# Reading an antibody interface with FliT, side chain by side chain

An arginine projects from a helix of the flagellar protein FliT, our target. It offers a binder both a charged tip to pair with and a long hydrocarbon stem to lie against. The same helical site also holds exposed hydrophobic residues and several acidic ones.

The target sequence is: MSVIPASFTSLVRTRRSLEKAYQSGDWESVREVDVLLGDCLNRAFDDSDRDTTVLIEELEKVLRLYANIVSTLPVQGVAADLKIGNTLQNNPPLD

The starting binder, an antibody Fv, is: VH: QVQLQQSGPRLVRPSQTLSLTCAISGDSVTSVTAAWSWIRQSPSRGLEWLGRTSYRSRWRNDYAVSVKSRITVNPDTSRNQFTLQLNSVTPEDTALYYCARDNQIKDNLDIWGQGTLVTVSS VL: QSALTQPASVSGSPGQSITISCTGTSSDDDYEAQVSWYQQHPDKAPKVLLYEDSRRASGVSSRFSGSKSGNTASLTISGLQAEDQADYHCSSGFFDRGFVFGGGTKLTVL

The predicted pose of the binder on its target:
């Protein structure tokens, strides 16, 4: 019997927190969650109990969310300050 | 090695402000993966999280509803410490007060100060 | 506000296994909150034992294990030792909201 890893649950909850902040226009919270998301991704991918297929699906949701965030925000403002968003734009995942 | 050292007065009169300080060594009050919390413990209420301060893109404070109208948690980056101020105290605020590091990635309180027993009495 | 419910006390003999429960009285949980466990000896600060429901903090014996099913988290101590006599607290928290604690459980070792 497999158990969903806590690191994956944390990643999903963090992505949902980011999505909620984005949908409500709370750009301060978007910046704050953005700082934490990279560590959540690293922990989920480093977890030996991970389900890689499910993780890749979640990563795709994260990437789509950031694409929406970047396309919605004024370019010279909030989008330039996003730590993970800038990394993903400049160094997109190879697969 | 991260350590938290508490200081402050142990006796406070009703209606005054309770003020405590927590000094951080081995980490920074501006660590973006941490927040800095205050917790208190009494026989009647057990452990009670009061609030925290954190820095990621800005300073943010989060406070428990029960004390929100009376509490302030302030960072001091020059001294690498943070403070608790609790206004208008009553004997119900008598408790053992702890500061703690709030690990924002693992969602736990992983380093605790030694505790300060504060008595609110005439 | 939601509270975490723990038994007030549990007891066991050396060498036995005991389990402490932590049940959320949920008003808002369509997504599972993760639970941490703290050990507190008399006159000492709490010390984290487990986080993320079942992960042991550094230096914590494998005799301590955790699980969660639905709204109930459990701390199990196997091979009970005299040094395990302490108060045990569960908590739940997340970076975008605060922390809540259970009422605590006093463990007595015969």
């Amino acid at each position: 019997m497999s158990v969903i890893p806590a690191s994956f649950t944390s990643l999903v909850r963090t992505r949902r927190s980011l999505e909620k902040a984005y949908q409500s226009g709370d750009w301060e919270s978007v910046r704050e969650v953005d700082v934490l998301l990279g560590d959540c991704l690293n922990r989920a991918f480093d977890d030996s109990d991970r389900d890689t297929t499910v993780l890749i699906e979640e990563l795709e949701k994260v990437l789509r969310l950031y694409a929406n965030i970047v396309s919605t925000l004024p370019v010279q403002g909030v989008a330039a300050d996003l730590k993970i968003g800038n990394t993903l734009q400049n160094n997109p995942p190879l697969d | 090695q991260v350590q938290l050292q508490q200081s402050g007065p142990r006796l406070v009169r009703p209606s005054q402000t309770l003020s405590l300080t927590c000094a951080i060594s081995g980490d920074s009050v501006t660590s973006v993966t941490a927040a800095w919390s205050w917790i208190r413990q009494s026989p009647s209420r057990g452990l009670e999280w009061l609030g925290r301060t954190s820095y990621r893109s800005r300073w943010r404070n989060d406070y428990a509803v029960s004390v929100k109208s009376r509490i302030t948690v302030n960072p001091d980056t020059s001294r690498n410490q943070f403070t608790l101020q609790l206004n208008s105290v009553t004997p119900e605020d008598t408790a053992l007060y702890y500061c703690a590091r709030d690990n924002q990635i693992k969602d736990n309180l992983d380093i605790w100060g030694q505790g300060t027993l504060v008595t609110v009495s005439s | 506000q939601s509270a975490l419910t723990q038994p007030a006390s549990v007891s066991g003999s050396p060498g036995q296994s005991i389990t402490i429960s932590c049940t959320g009285t949920s008003s808002d949980d369509d997504y599972e909150a993760q639970v941490s466990w703290y050990q507190q000896h008399p006159d000492k600060a709490p010390k984290v034992l487990l986080y993320e429901d079942s992960r042991r903090a550094s230096g914590v014996s494998s005799r301590f294990s955790g699980s969660k099913s639905g709204n109930t988290a459990s701390l199990t101590i196997s091979g009970l030792q005299a040094e395990d006599q302490a108060d045990y607290h569960c908590s739940s928290g997340f970076f975008d909201r605060g922390f809540v604690f259970g009422g605590g459980t006093k463990l007595t070792v015969l």

Binder residues carry the label HC (heavy chain) or LC (light chain), while unlabelled residues, such as that arginine, Arg13, belong to the target. Numbering is sequential along each chain and follows no antibody scheme. All structures and outcomes here are computed predictions, not measurements. Each round modifies the best design so far and is compared with it.

## Round 1: LC E32L

LC Glu32, in CDR-L1, only grazes Thr9 and Arg13. The E32L variant is predicted to bind less tightly than the starting design and is set aside. It cannot be placed reliably on the target, so no contacts explain the loss.

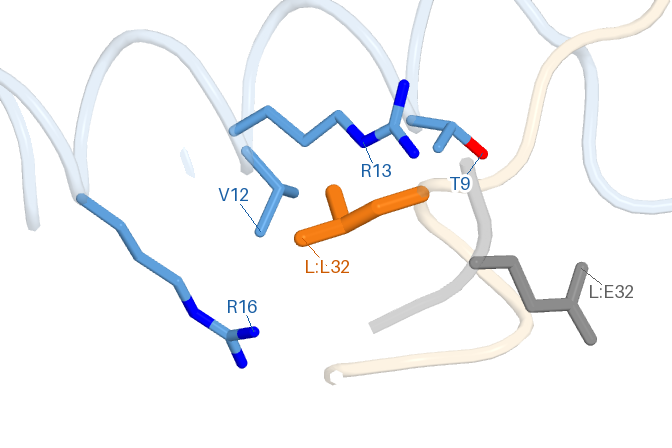
LC E32L is shown with the old side chain gray, the new one orange, and target Thr9, Val12, Arg13 and Arg16 blue. In every panel, a dashed line is a polar contact in that particular model; the discussion ignores those that don't recur across predictions.

## Round 2: HC R58H and LC A33D

HC Arg58, in CDR-H2, forms salt bridges with Glu28 and Glu32, while LC Ala33 brushes Arg13. After these replacements, predicted affinity is lower, and neither is kept. The binding geometry is uncertain. A shorter, mostly neutral histidine would plausibly pair less well with glutamates, but its effect is not isolated.

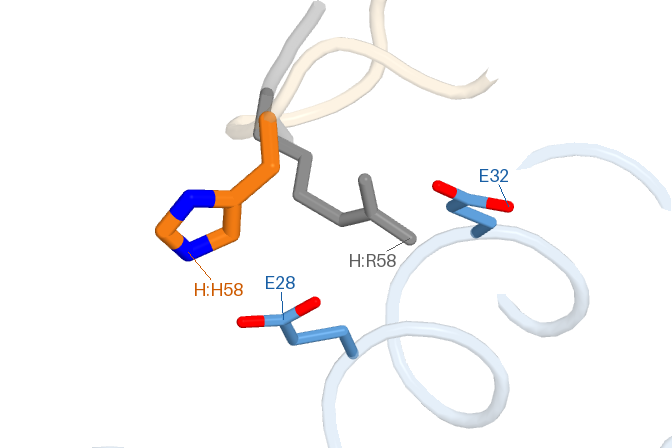
HC R58H is shown with target Glu28 and Glu32.

## Round 3: LC R97N

LC Arg97, in CDR-L3, sits near the like charge of Arg13. In this binder, R97N reduces predicted binding, so the arginine stays. No dependable pose emerges to tell us why. Removing an apparent repulsion does not guarantee a gain.

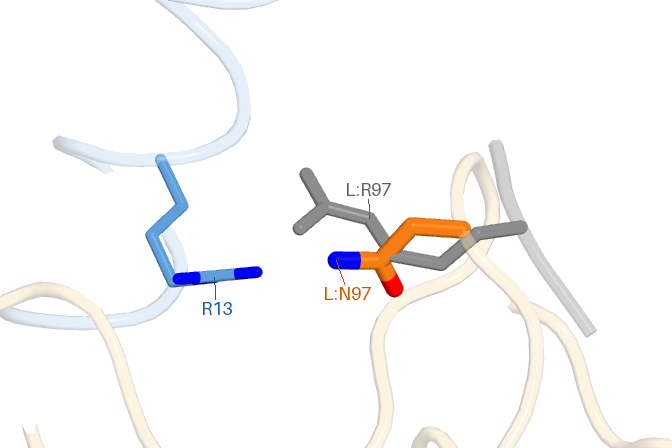
LC R97N is shown with target Arg13.

## Round 4: LC F94D/F95Y/G98P

In CDR-L3, LC Phe94 lies against Arg13, LC Phe95 covers Thr14, Val33 and Leu36, and LC Gly98 makes no lasting contact. With these replacements, modelled binding appears diminished, and all are dropped. The pose is unresolved. Added polarity could spoil the packing, or proline could distort the loop.

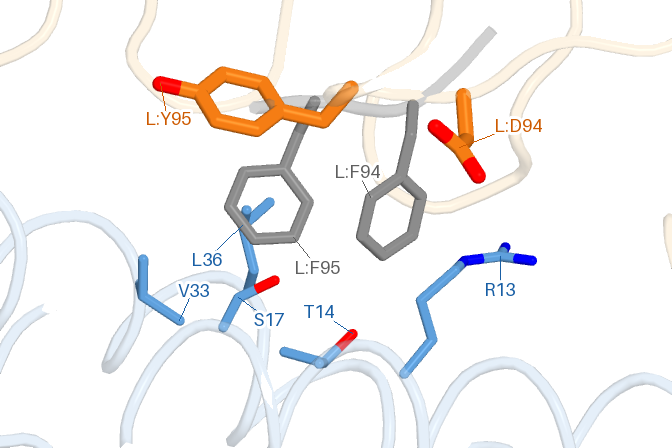
LC F94D/F95Y is shown with target Arg13, Thr14, Ser17, Val33 and Leu36.

## Round 5: HC A35G and LC R55S

HC Ala35, in CDR-H1, has no consistent target contact. LC Arg55, in CDR-L2, pairs with Asp47 but also lies near Arg43. For this pair, the model expects binding to rise sharply, and the variant becomes the best design so far.

Neither new residue engages the target steadily, yet HC Lys106 now rests on Arg43, and HC Arg58 adds packing against Glu32. Relief of repulsion near Arg43 may outweigh the lost salt bridge, although the glycine could also contribute.

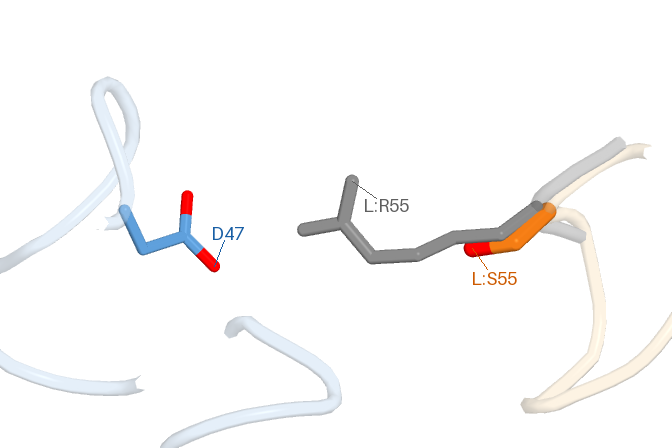
LC R55S is shown with target Asp47.

## Round 6: HC S57R/I105F

HC Ser57 skims Glu28, Arg31 and Glu32, while HC Ile105, in CDR-H3, nestles against Leu36, Asp39 and Arg43. The S57R/I105F variant is predicted to bind far less tightly than the best design so far and is discarded. Its placement is unclear, but both replacements add bulk, so crowding is a reasonable guess.

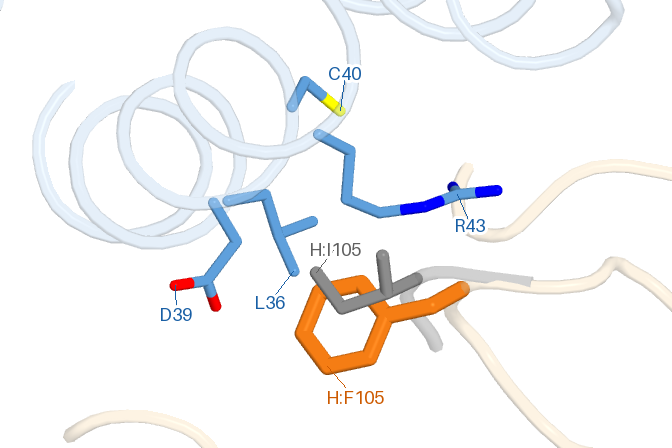
HC I105F is shown with target Leu36, Asp39, Cys40 and Arg43.

## Round 7: HC N103D

HC Asn103 lies in CDR-H3 without a persistent target contact. After N103D, computed affinity is higher, and the replacement is carried forward. The aspartate has no steady partner on FliT either, so contacts do not explain the gain. An effect on loop shape or longer-range electrostatics is possible.

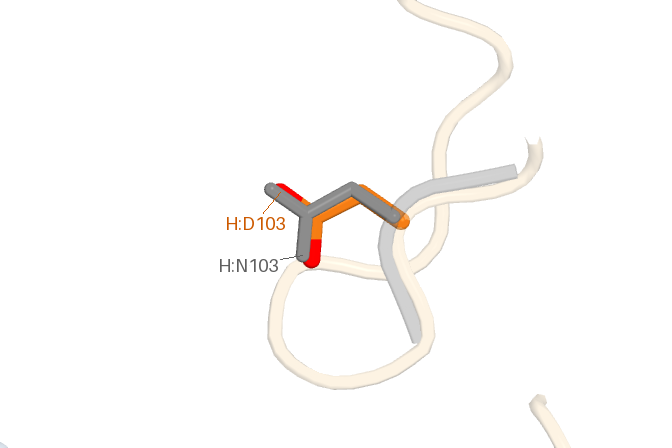
HC N103D is shown with no target residue near enough to draw.

## Round 8: HC R58S and LC Y31Q

HC Arg58 packs and pairs with Glu28 and Glu32. LC Tyr31, in CDR-L1, spreads across Thr9, Val12, Arg13 and Arg16. Together, the replacements greatly reduce predicted binding and are not kept. There is no trustworthy structure to inspect, and the lost charge, the lost ring or both may be responsible.

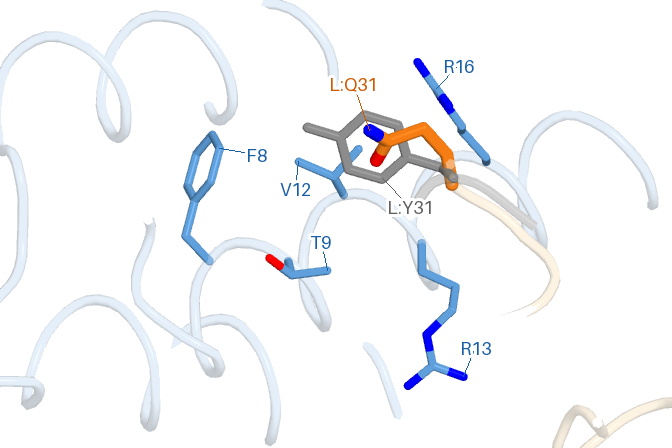
LC Y31Q is shown with target Phe8, Thr9, Val12, Arg13 and Arg16.

## Round 9: LC E32L

This replacement returns in a binder that now carries the changes from rounds 5 and 7. LC Glu32 still makes only glancing contact with Thr9 and Arg13. In the presence of E32L, modelled binding appears diminished, so the glutamate stays.

This time we can see the leucine settle onto Thr9, Val12 and Arg13, and LC Asp30 gains a salt bridge to Arg13. However, LC Tyr31 loses its packing on Val12 and Arg13. The neighbouring leucine and tyrosine seem to compete for one surface.

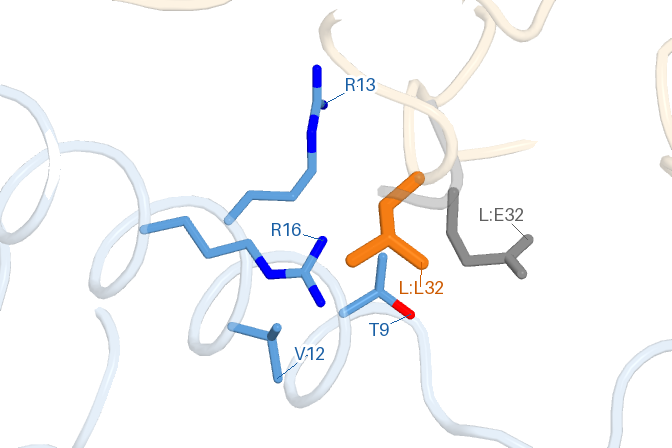
LC E32L is shown with target Thr9, Val12, Arg13 and Arg16.

## Round 10: LC Q34S

LC Gln34, in CDR-L1, rests on Thr9 and hydrogen-bonds to Ser10. For Q34S, the model expects binding to fall steeply, and the glutamine is retained.

Serine merely brushes Arg13. HC Ile105 gains a backbone hydrogen bond to Ser10 but leaves Asp39 and Arg43, and LC Glu52 loses its hydrogen bond to Ser10. The glutamine's reach probably helps seat both chains.

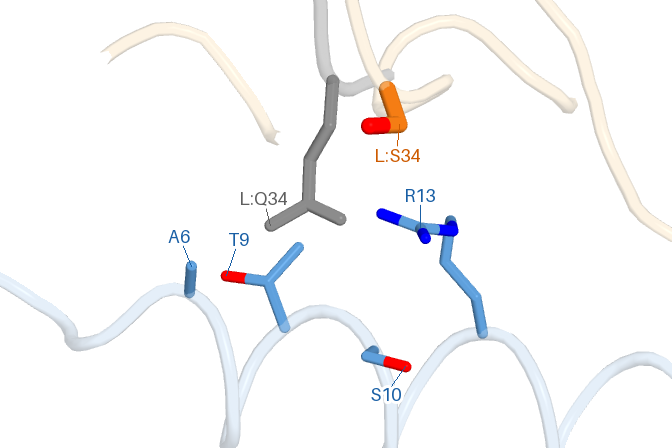
LC Q34S is shown with target Ala6, Thr9, Ser10 and Arg13.

## Round 11: HC R56V/R60K and LC R97D

In CDR-H2, HC Arg56 lies along Glu32, Val35 and Leu36 and hydrogen-bonds to the Glu32 backbone, while HC Arg60 forms a salt bridge with Glu32. LC Arg97 remains near Arg13. This variant is predicted to bind less tightly than the best design so far and is dropped.

Valine keeps the packing but loses the hydrogen bond, lysine keeps the salt bridge, and aspartate finds no steady partner. Contacts form elsewhere, including a salt bridge from LC Asp29 to Arg16, but HC Val32, HC Gln104 and LC Tyr31 all lose packing. The missing hydrogen bond is only one candidate cause.

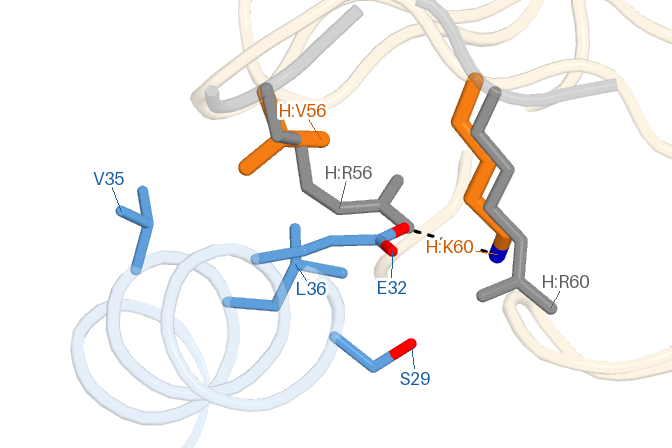
HC R56V/R60K is shown with target Ser29, Glu32, Val35 and Leu36.

## Round 12: LC F95L

The ring of LC Phe95 sits on Thr14, Val33 and Leu36. After F95L, predicted affinity is much lower, and phenylalanine stays. No reliable pose is found. Since leucine is also hydrophobic, this patch likely calls for the ring's size and flat shape.

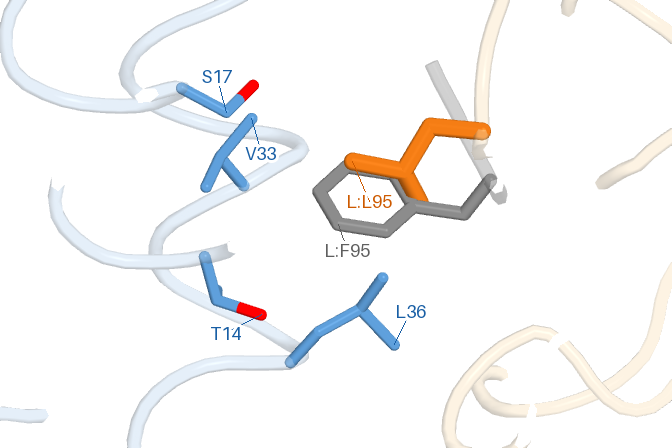
LC F95L is shown with target Thr14, Ser17, Val33 and Leu36.

## Round 13: LC D96N

LC Asp96, in CDR-L3, hydrogen-bonds to Ser17. In this binder, D96N strongly reduces computed binding and is rejected. The new contacts are uncertain. Asparagine is nearly the same size, which suggests that the charge matters, perhaps by strengthening the hydrogen bond or complementing this arginine-rich helix.

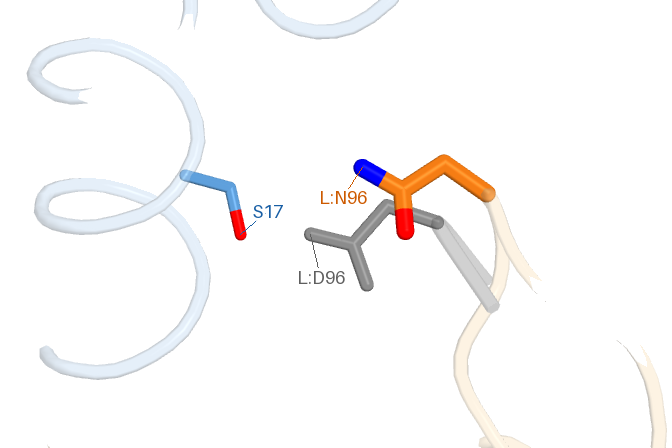
LC D96N is shown with target Ser17.

## Round 14: HC R56Y and LC Y31V

HC Arg56 holds the Glu32 backbone and lies over Val35 and Leu36, while LC Tyr31 covers Thr9, Val12, Arg13 and Arg16. With both replaced, modelled binding appears greatly diminished, and neither change is kept. The variant has no well-defined pose. A rigid tyrosine may fit poorly where a flexible arginine lay, but we cannot separate that from the valine's effect.

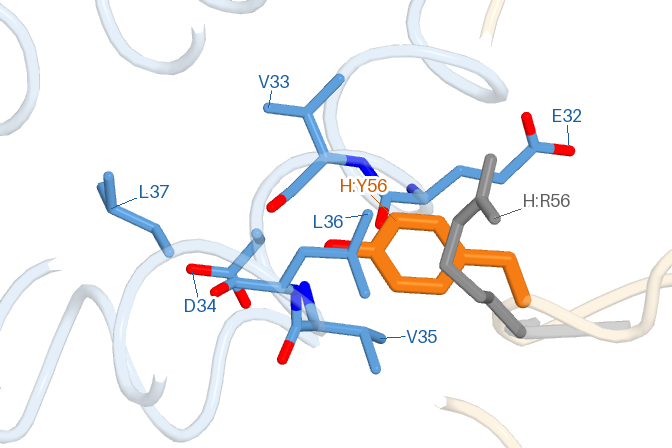
HC R56Y, laid onto the earlier design's pose, is shown with target Glu32 through Leu37.

## Round 15: HC S57H and LC E52D/R97L

LC Glu52, in CDR-L2, touches Ala6, hydrogen-bonds to Ser10 and pairs with Arg43. HC Ser57 lightly meets Glu28, Arg31 and Glu32, and LC Arg97 neighbours Arg13. For this combination, the model expects binding to fall a long way, so it is discarded. Aspartate may be too short to span Ser10 and Arg43, though the pose is doubtful and any of the replacements could contribute.

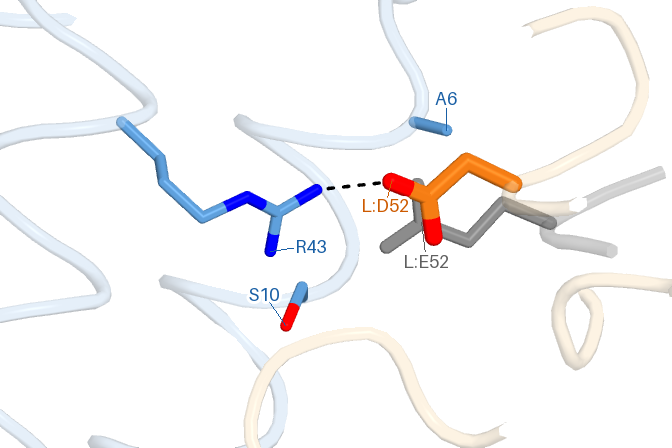
LC E52D is shown with target Ala6, Ser10 and Arg43.

## Round 16: HC T33Q and LC F95L

HC Thr33, in CDR-H1, just reaches Leu36 and Asp39, while LC Phe95 rests on Thr14, Val33 and Leu36. This variant is predicted to bind far less tightly than the best design so far and is set aside. Its geometry is unresolved, but round 12 suggests that F95L alone could account for the loss.

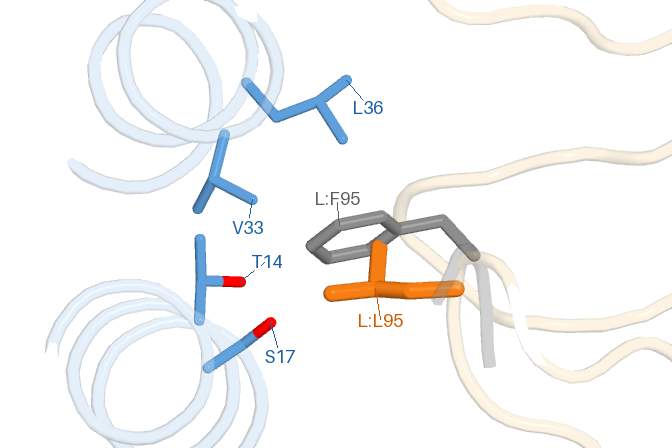
LC F95L is shown with target Thr14, Ser17, Val33 and Leu36.

## Round 17: LC Y31G/E32L/F99R

LC Tyr31 occupies Thr9, Val12, Arg13 and Arg16, LC Glu32 grazes that patch, and LC Phe99, in CDR-L3, has no regular target contact. After Y31G/E32L/F99R, predicted affinity is higher, and all three replacements are kept.

LC Gly31 vacates the patch and LC Leu32 takes it over. Arg13 also gains a salt bridge from LC Asp29 and a hydrogen bond from the LC Gly93 backbone, while LC Arg99 makes no stable contact. E32L alone lowers predicted binding in rounds 1 and 9, so removing the tyrosine plausibly gives the leucine room. A contribution from F99R cannot be excluded.

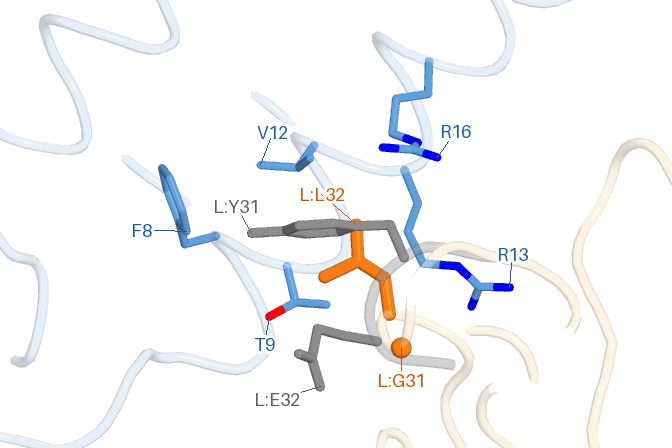
LC Y31G/E32L is shown with target Phe8, Thr9, Val12, Arg13 and Arg16.

## The resulting design: HC A35G/N103D and LC Y31G/E32L/R55S/F99R

The round 17 variant is the best overall. Its predicted binding is far better than that of the start, and its interface is modelled with confidence.

Its sequence is: VH: QVQLQQSGPRLVRPSQTLSLTCAISGDSVTSVTAGWSWIRQSPSRGLEWLGRTSYRSRWRNDYAVSVKSRITVNPDTSRNQFTLQLNSVTPEDTALYYCARDDQIKDNLDIWGQGTLVTVSS VL: QSALTQPASVSGSPGQSITISCTGTSSDDDGLAQVSWYQQHPDKAPKVLLYEDSSRASGVSSRFSGSKSGNTASLTISGLQAEDQADYHCSSGFFDRGRVFGGGTKLTVL

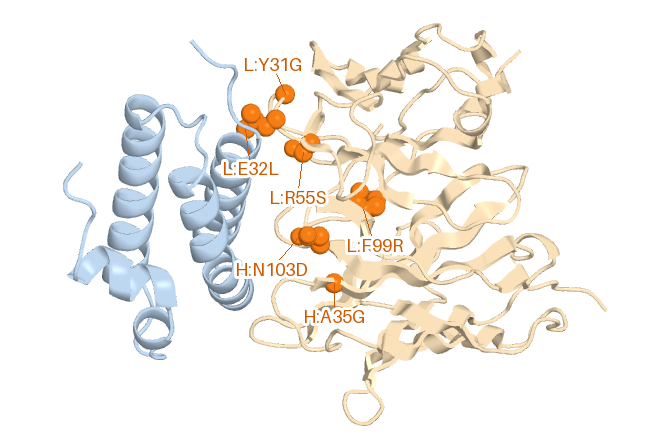
The whole final complex is shown with the target pale blue, the binder pale orange, and side chains that differ from the start as orange spheres.

## What FliT wants from a binder

Around Arg13, the predictions favor nonpolar packing bordered by negative charge. LC Leu32 and LC Phe94 lie against the arginine, LC Asp29 pairs with Arg13 and Arg16, and LC Asp30 pairs with Arg16. The patch around Val12 seems to suit one large side chain, from LC position 31 or 32.

Single replacements give the clearest evidence. They favor phenylalanine at LC 95 over Val33 and Leu36, aspartate at LC 96 beside Ser17, glutamine at LC 34 against Thr9 and, for unclear reasons, arginine at LC 97 and aspartate at HC 103.

Combined replacements suggest, less firmly, keeping arginines at HC 56 and 58 and a positive charge at HC 60 around Glu28 and Glu32. Near Arg43, they point to isoleucine at HC 105, glutamate at LC 52 and a small neutral residue at LC 55.

The predictions argue against shortening the polar side chains that reach the target, neutralizing LC Asp96, shrinking LC Phe95, or placing LC Leu32 beside LC Tyr31.